# Substitutions in a minibinder against a bacterial dehydratase

An arginine stands out on one strand of bacterial 3-hydroxydecyl-(acyl carrier protein) dehydratase, a positive charge amid alanines and leucines. This enzyme is the target of a 63-residue, three-helix minibinder. All structures and binding effects described here are model predictions, and experiments might show otherwise.

Target sequence: MFSSDEICQLIPHAGAMCLIDFVEKWDKDSILCTTQTHQKQDNPLLSNGILHTSALIEYGAQAMAVHGALIAKESKEKMQKGYLAALRGIDFYQNAEINSVTSPLVIEATRRLASHGNMIYDFLITSEGENLISGRATVVAIFND

Starting binder: SDGFTKEEKEDVEKFKKEMPEGLSIFFRSYLNILEALEDLVKKDPSALQQYKNMKKIVDRLVN

Computed backbone of the complex, before any changes:
């Protein structure tokens, strides 16, 4: 539904650091994003020419940030900045070079809890239905000064 | 009462207490990623390479 230009306006990242290409669908509890930026040679998360699975944590974080921005925009509330306060339950399903994956990445983030600006998300990143990484994130919203 | 675990509540309190004034907020989030991976390595040493790879990324991004 949303293009990369629209997505990049919702989060504080720009250019090559804006990692998500599309928001396929979202609601108050979840967001589903897709991208092929893992294949780009100018990907800022490359380390010695390799995009490692741990870099996908940032993909998850951006999907969660986009989700929070969309919720705030729809409700016409003040913009919140969401920060990754903790990660737990990280599972690496593959230790492959992610930049060699030829299919799009699918990033799913589900907000399990939200109270007083504190949120718990589960995220799962797959390609062609195969799990790459999953985890549980604690996100803290901080209002603009 | 709100569904958050004790650990999750402690994580939130630690983040809010340790949020340094004047430091880039992106830097703090990346440090939290590294801390989570470091804790994972203690329980599963095979994650060491993933920690090292993320550390290189974080060092580059916060400079």
């Amino acid at each position: 539904m949303f293009s990369s230009d629209e997505i990049c306006q919702l989060i504080p990242h720009a250019g090559a650091m804006c990692l998500i290409d599309f928001v396929e669908k979202w609601d108050k509890d979840s967001i589903l994003c897709t991208t092929q930026t893992h294949q780009k040679q100018d990907n800022p998360l490359l380390s010695n020419g390799i995009l490692h699975t741990s870099a996908l944590i940032e993909y998850g974080a951006q999907a969660m940030a986009v989700h929070g921005a969309l919720i705030a925009k729809e409700s016409k509330e003040k913009m919140q900045k969401g920060y990754l306060a903790a990660l737990r339950g990280i599972d690496f399903y593959q230790n492959a070079e992610i930049n060699s994956v030829t299919s799009p990445l699918v990033i799913e983030a589900t907000r399990r809890l939200a109270s007083h600006g504190n949120m718990i998300y589960d995220f799962l990143i797959t390609s062609e239905g195969e799990n790459l990484i999953s985890g549980r994130a604690t996100v803290v919203a901080i209002f603009n000064d | 009462s709100d569904g958050f675990t004790k650990e999750e509540k402690e994580d939130v309190e630690k983040f809010k207490k340790e949020m340094p004034e004047g430091l880039s907020i992106f830097f703090r989030s990346y440090l939290n990623i590294l801390e989570a991976l470091e804790d994972l390595v203690k329980k599963d040493p095979s994650a060491l390479q993933q920690y090292k790879n993320m550390k290189k990324i974080v060092d580059r991004l916060v400079n």

Each variant is made from, and compared with, the best binder so far, called the parent.

## M54H and K56D

In binder helix 3, M54 rests against target S54, while K56 grazes target S47 and N48. In the model, M54H with K56D appears to compromise binding. The variant has no reliable placement, and neither substitution can be singled out.

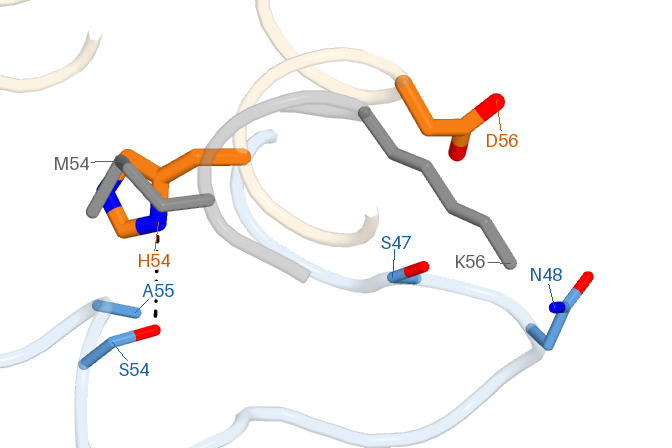
M54H and K56D near target S47, N48 and S54, with old side chains gray, new ones orange and target residues blue. These views use one predicted model apiece and draw its polar contacts as dashes; the text counts only contacts that most of the models share.

## Q50E

Binder Q50 hydrogen-bonds to the side chain and backbone of target S54 and touches target F92. Q50E probably leaves the modelled binder holding less tightly. No dependable structure emerges to explain why.

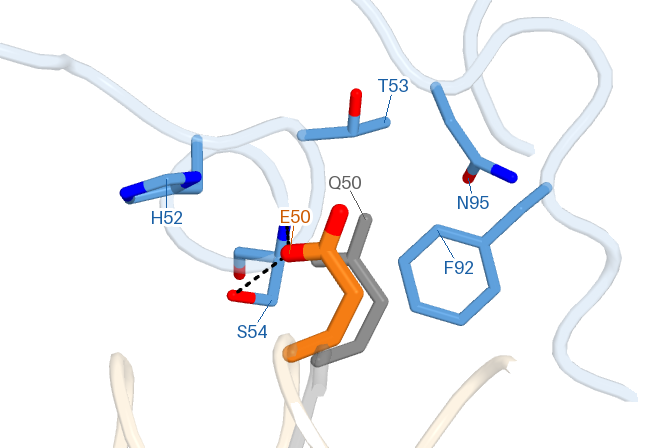
Q50E near target H52, S54 and F92.

## N32T

Binder N32, in helix 2, hydrogen-bonds to the backbone of target L84 and A85. Compared with the parent, N32T produces tighter predicted binding and is carried forward. Threonine keeps the bond to target L84 and lies against L84, A85 and A86, suggesting that a compact hydroxyl and methyl pairing suits this strand. Binder F26 also trades target P12 for M17.

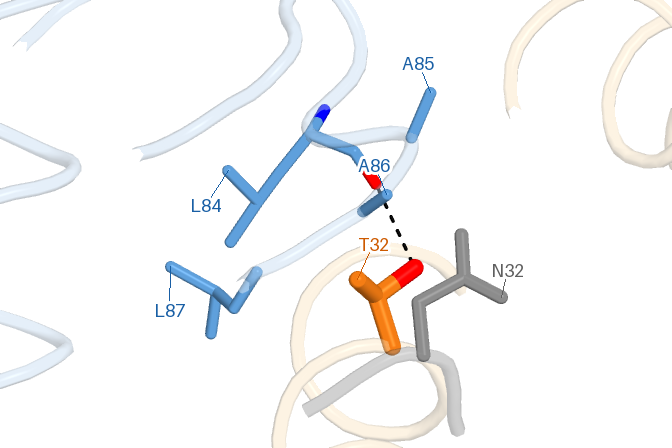
N32T beside target L84 to L87.

## D11L and F15Y

In helix 1, binder D11 touches target A86 and forms a salt bridge with target R88, while binder F15 covers target Y83, A85 and V140. The calculations indicate that D11L with F15Y severely compromises binding. No convincing complex results; the cause could be the missing charge, a hydroxyl forced into a nonpolar patch, or both.

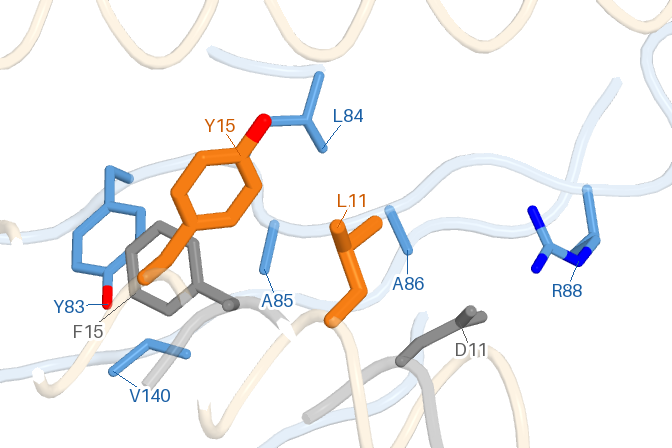
D11L and F15Y near target Y83, A85, R88 and V140.

## V12I and A36G

Binder V12, in helix 1, contacts target N118 and V140, and binder A36, in helix 2, contacts target L87. V12I with A36G is expected to leave the binder holding more tightly, and both are kept. Isoleucine additionally reaches target T138, glycine only skims target L87 and I90, and binder D39 gains a salt bridge to target R88. Fuller packing or a closer approach of helix 2 could be responsible.

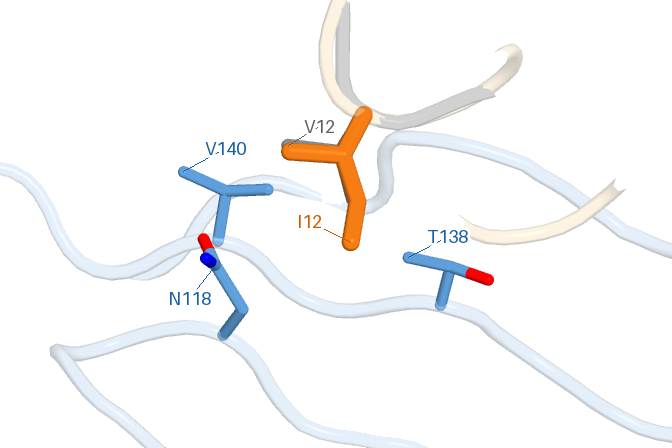
V12I against target N118, T138 and V140.

## R28Y and Q50I

Binder R28, in helix 2, leans on target Y83, and binder Q50 now hydrogen-bonds to target N95 as well as S54. Relative to the parent, R28Y with Q50I gives looser computed binding. Both new residues keep their packing partners, but isoleucine loses the hydrogen bonds, a plausible cause that this pair cannot isolate.

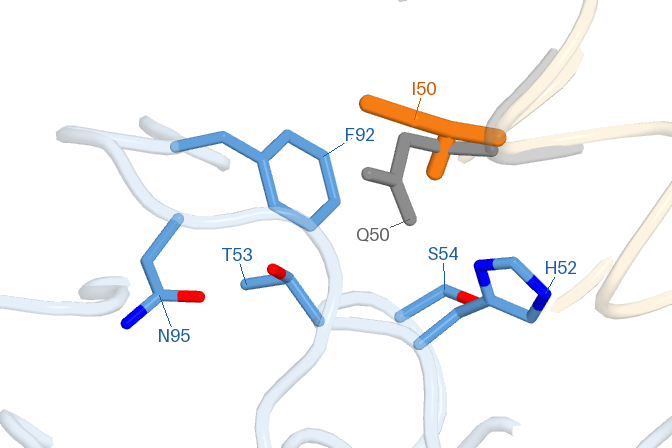
Q50I near target S54, F92 and N95.

## Q50E in the current parent

Binder Q50, bonded to target S54 and N95, again becomes glutamate. In this parent, the substitution appears neutral in the model and is not kept. Glutamate preserves the bonds to target S54, though not to N95. Its earlier cost suggests that tolerance here depends on the rest of the interface.

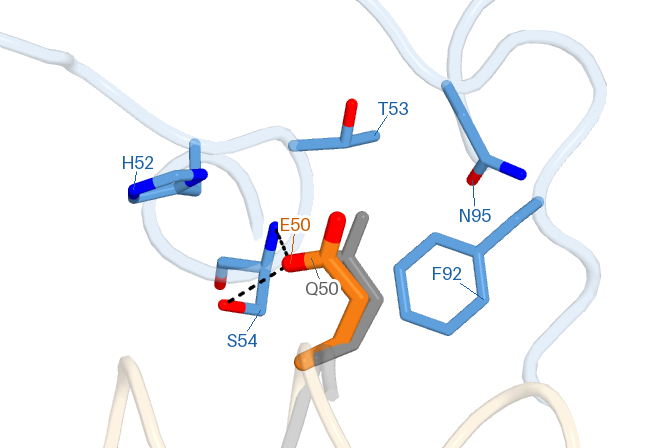
Q50E beside target S54, F92 and N95.

## L37V

From helix 2, binder L37 nestles among target I57, I90 and F92. L37V probably leaves the predicted complex less tightly bound. Valine makes only glancing contacts and loses target F92, apparently being too short for this hydrophobic patch.

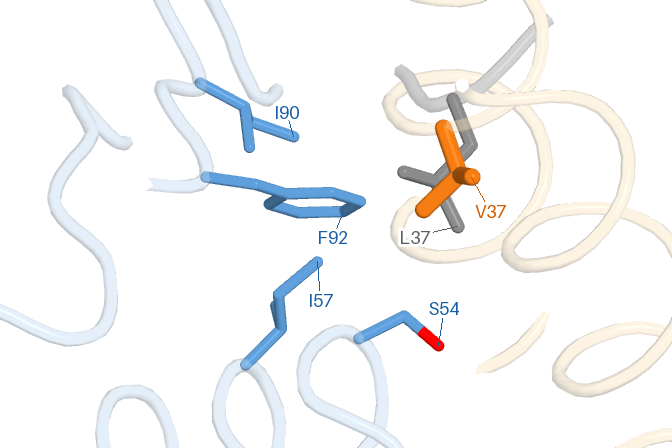
L37V among target I57, I90 and F92.

## T32L

Binder T32 lies along target L84 to A86, bonded to the L84 backbone. Against the parent, T32L produces far looser predicted binding. The binder cannot be placed reliably, perhaps because leucine adds bulk where helix meets strand and has no hydroxyl to offer.

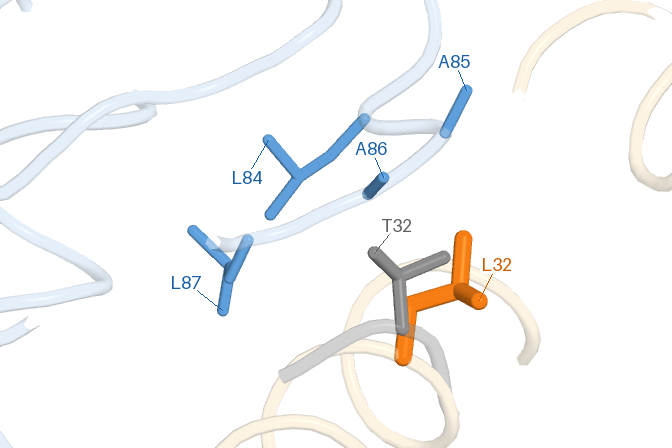
T32L beside target L84 to L87.

## K56S

Binder K56 only brushes target S47. By calculation, K56S appears neutral, so the parent stands. Serine makes the same faint contact, as befits a peripheral position.

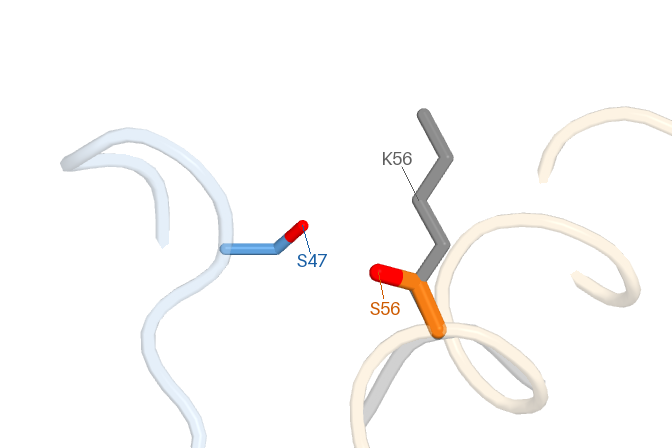
K56S near target S47.

## M19R

Binder M19, in a loop, touches target Y83 and I142. M19R is expected to leave binding about as tight, and is not adopted. Arginine retains only the contact with target I142, suggesting that the other contributes little.

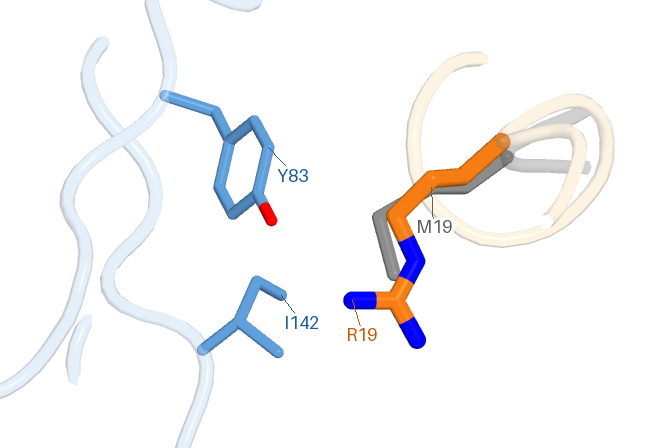
M19R near target Y83 and I142.

## I12N

Binder I12 sits on target N118, T138 and V140. Compared with the parent, I12N yields much looser modelled binding. No trustworthy arrangement is found. Asparagine is not much smaller than isoleucine, so the cost of burying a polar amide is the likelier explanation.

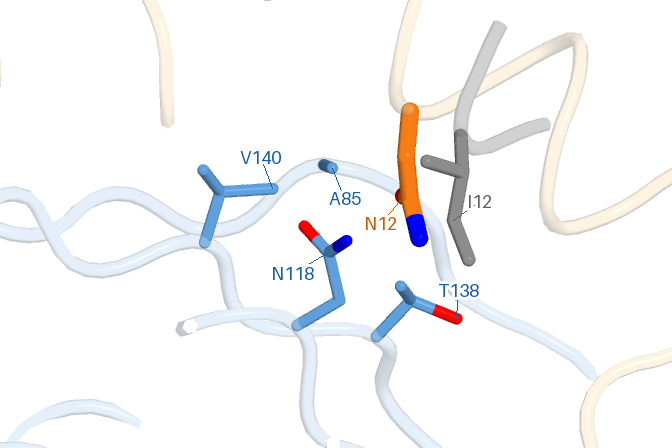
I12N against target N118, T138 and V140.

## I25S and T32E

In helix 2, binder I25 contacts target Y83, and binder T32 bonds to the target L84 backbone. In the prediction, I25S with T32E appears to compromise binding greatly. The binder shifts: serine leaves target Y83, while glutamate meets target L87 and R88 and bonds to the G89 backbone. Glutamate may not fit threonine's niche, although the lost isoleucine could also matter.

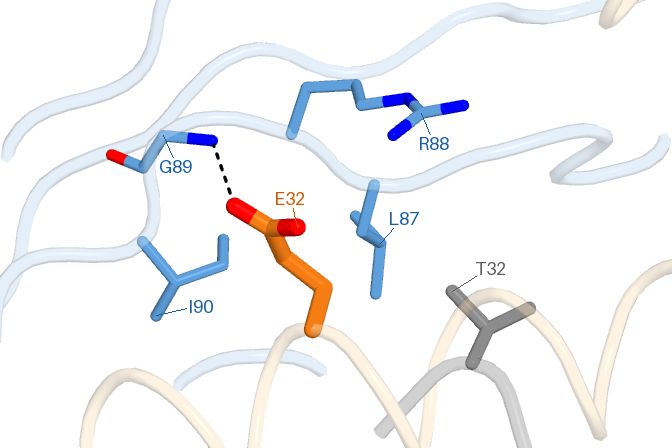
T32E near target L87, R88 and G89, with the two binders superimposed.

## R28L and Y30D

Binder R28 touches target Y83, and binder Y30, also in helix 2, touches target M17 and E58. R28L with Y30D probably leaves the modelled binder far less tightly attached. Its position is uncertain. Repulsion between aspartate and target E58 is plausible, but the two substitutions are not separated.

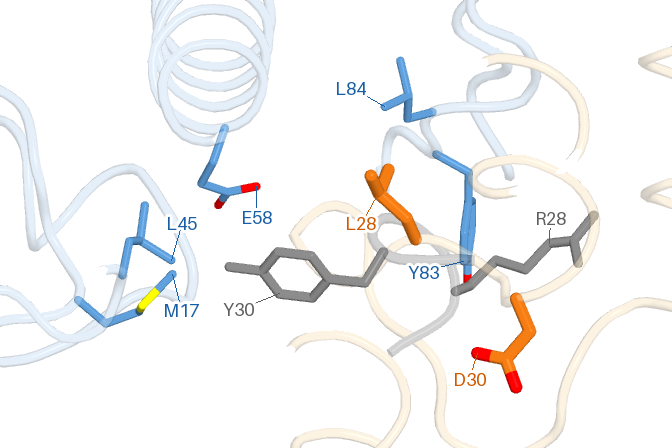
R28L and Y30D overlaid on the parent, near target M17, E58 and Y83.

## E7R and I33V

Binder E7, in helix 1, pairs with target R88, while binder I33, in helix 2, fits among target I57, L84 and L87. Relative to the parent, E7R with I33V produces far looser computed binding. The new arginine sits near the like-charged target R88, and valine no longer reaches target L84. Repulsion and thinner packing may both contribute.

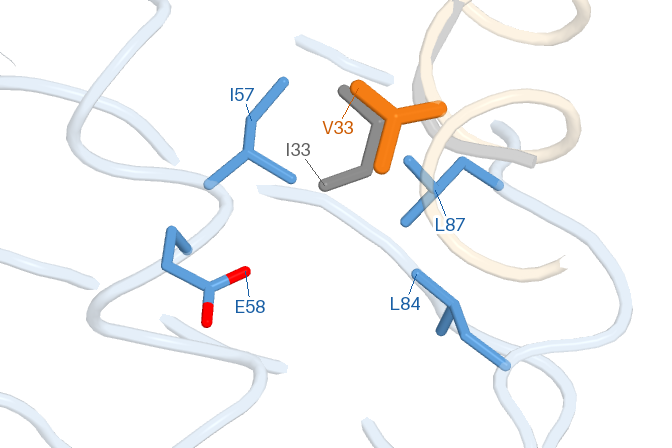
I33V among target I57, L84 and L87.

## R28I

Binder R28 rests on target Y83. In the model, R28I appears to boost binding, and it joins the parent. Isoleucine touches the same tyrosine, so the contacts alone do not explain the gain; a less flexible, nonpolar side chain may suit the ring better.

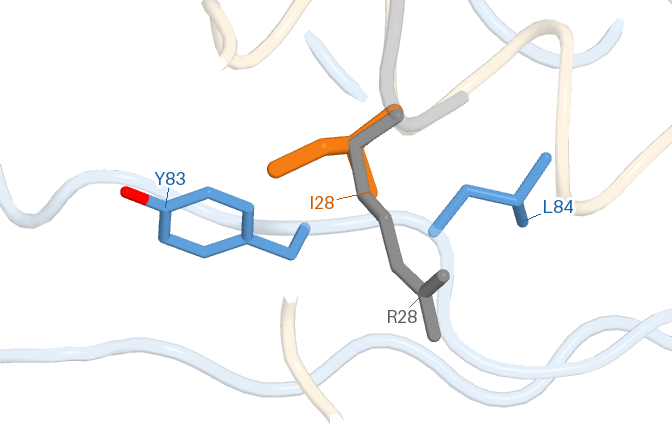
R28I beside target Y83 and L84.

## Y30L

Binder Y30 lies against target M17 and E58. Y30L is predicted to leave the binder more tightly bound and is retained. Leucine contacts target L45 instead, and binder I25 and F26 gain target P12 and P44 respectively, although binder L37 loses target I57 and I90. The smaller side chain may let helix 2 settle toward the target's loops.

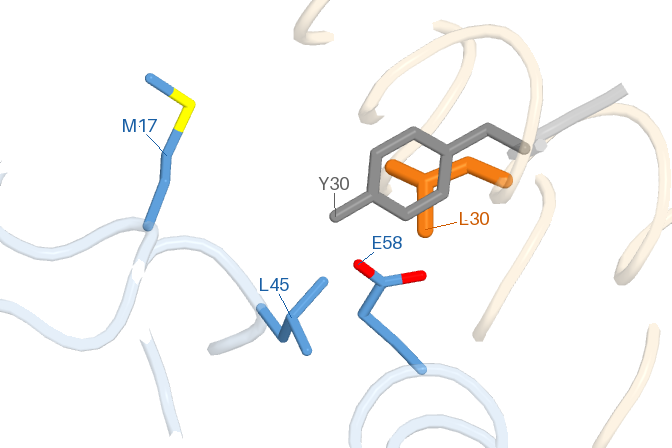
Y30L near target M17, L45 and E58.

## L37K

Binder L37 now rests on target F92. Compared with the parent, L37K gives much looser predicted binding. No credible complex emerges, presumably because this hydrophobic patch accommodates a charge poorly.

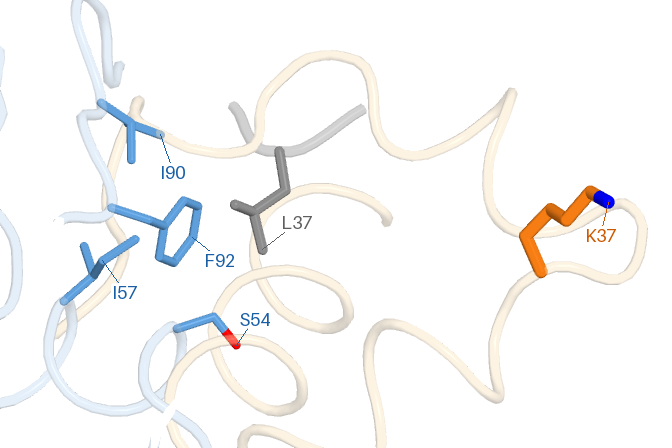
L37K overlaid on the parent, near target I57, I90 and F92.

## D2I

Binder D2, in the N-terminal loop, grazes target L113 and S115. The calculations suggest that D2I is neutral, and it is not kept. Isoleucine scarcely reaches target L113, probably lying too far out to add useful packing.

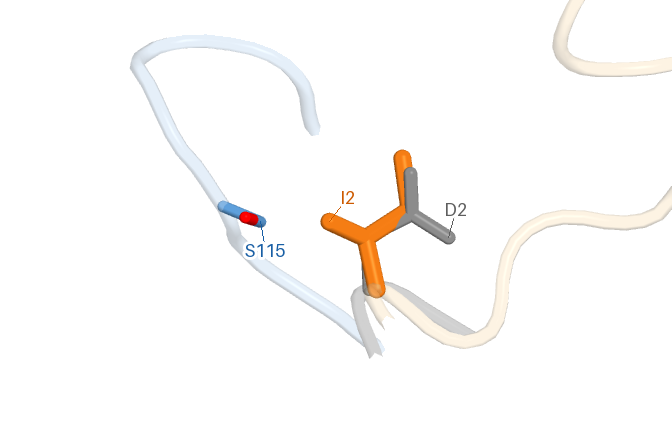
D2I near target S115.

## The resulting design and the target's preferences

The best design carries V12I, R28I, Y30L, N32T and A36G. It is predicted to bind far better than the start, with a confidently modelled interface.

Final binder: SDGFTKEEKEDIEKFKKEMPEGLSIFFISLLTILEGLEDLVKKDPSALQQYKNMKKIVDRLVN

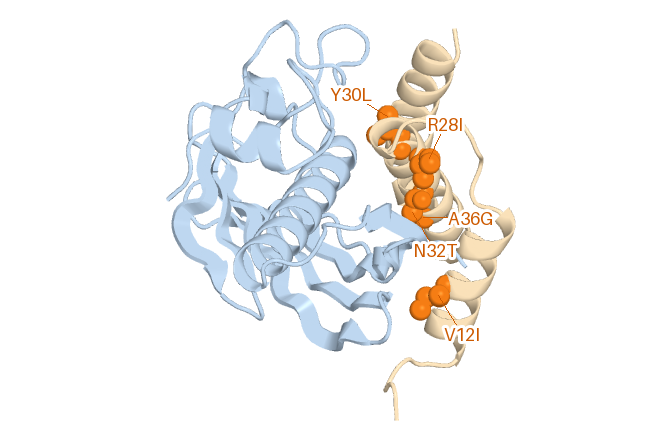
The final complex, with the target pale blue, the binder pale orange and side chains that differ from the start as orange spheres.

The predictions favor a hydrophobic binder face: isoleucine at 12 against target T138 and V140, isoleucine at 28 on target Y83, leucine at 30 by target L45, and leucine at 37 on target F92. Binder F15 and I33 belong to this face, though each is varied only in a pair, as is the glycine at 36. Polar groups are favored where they have partners: a compact threonine at 32 for the target L84 backbone, glutamine at 50 for target S54, and acidic residues at 7, 11 and 39 around target R88.

Binder positions 2, 19 and 56 tolerate the single substitutions tried. The predictions argue against a polar residue at 12, long side chains at 32, and a shorter or charged one at 37. Less certainly, they also disfavor placing like charges beside target R88 or E58.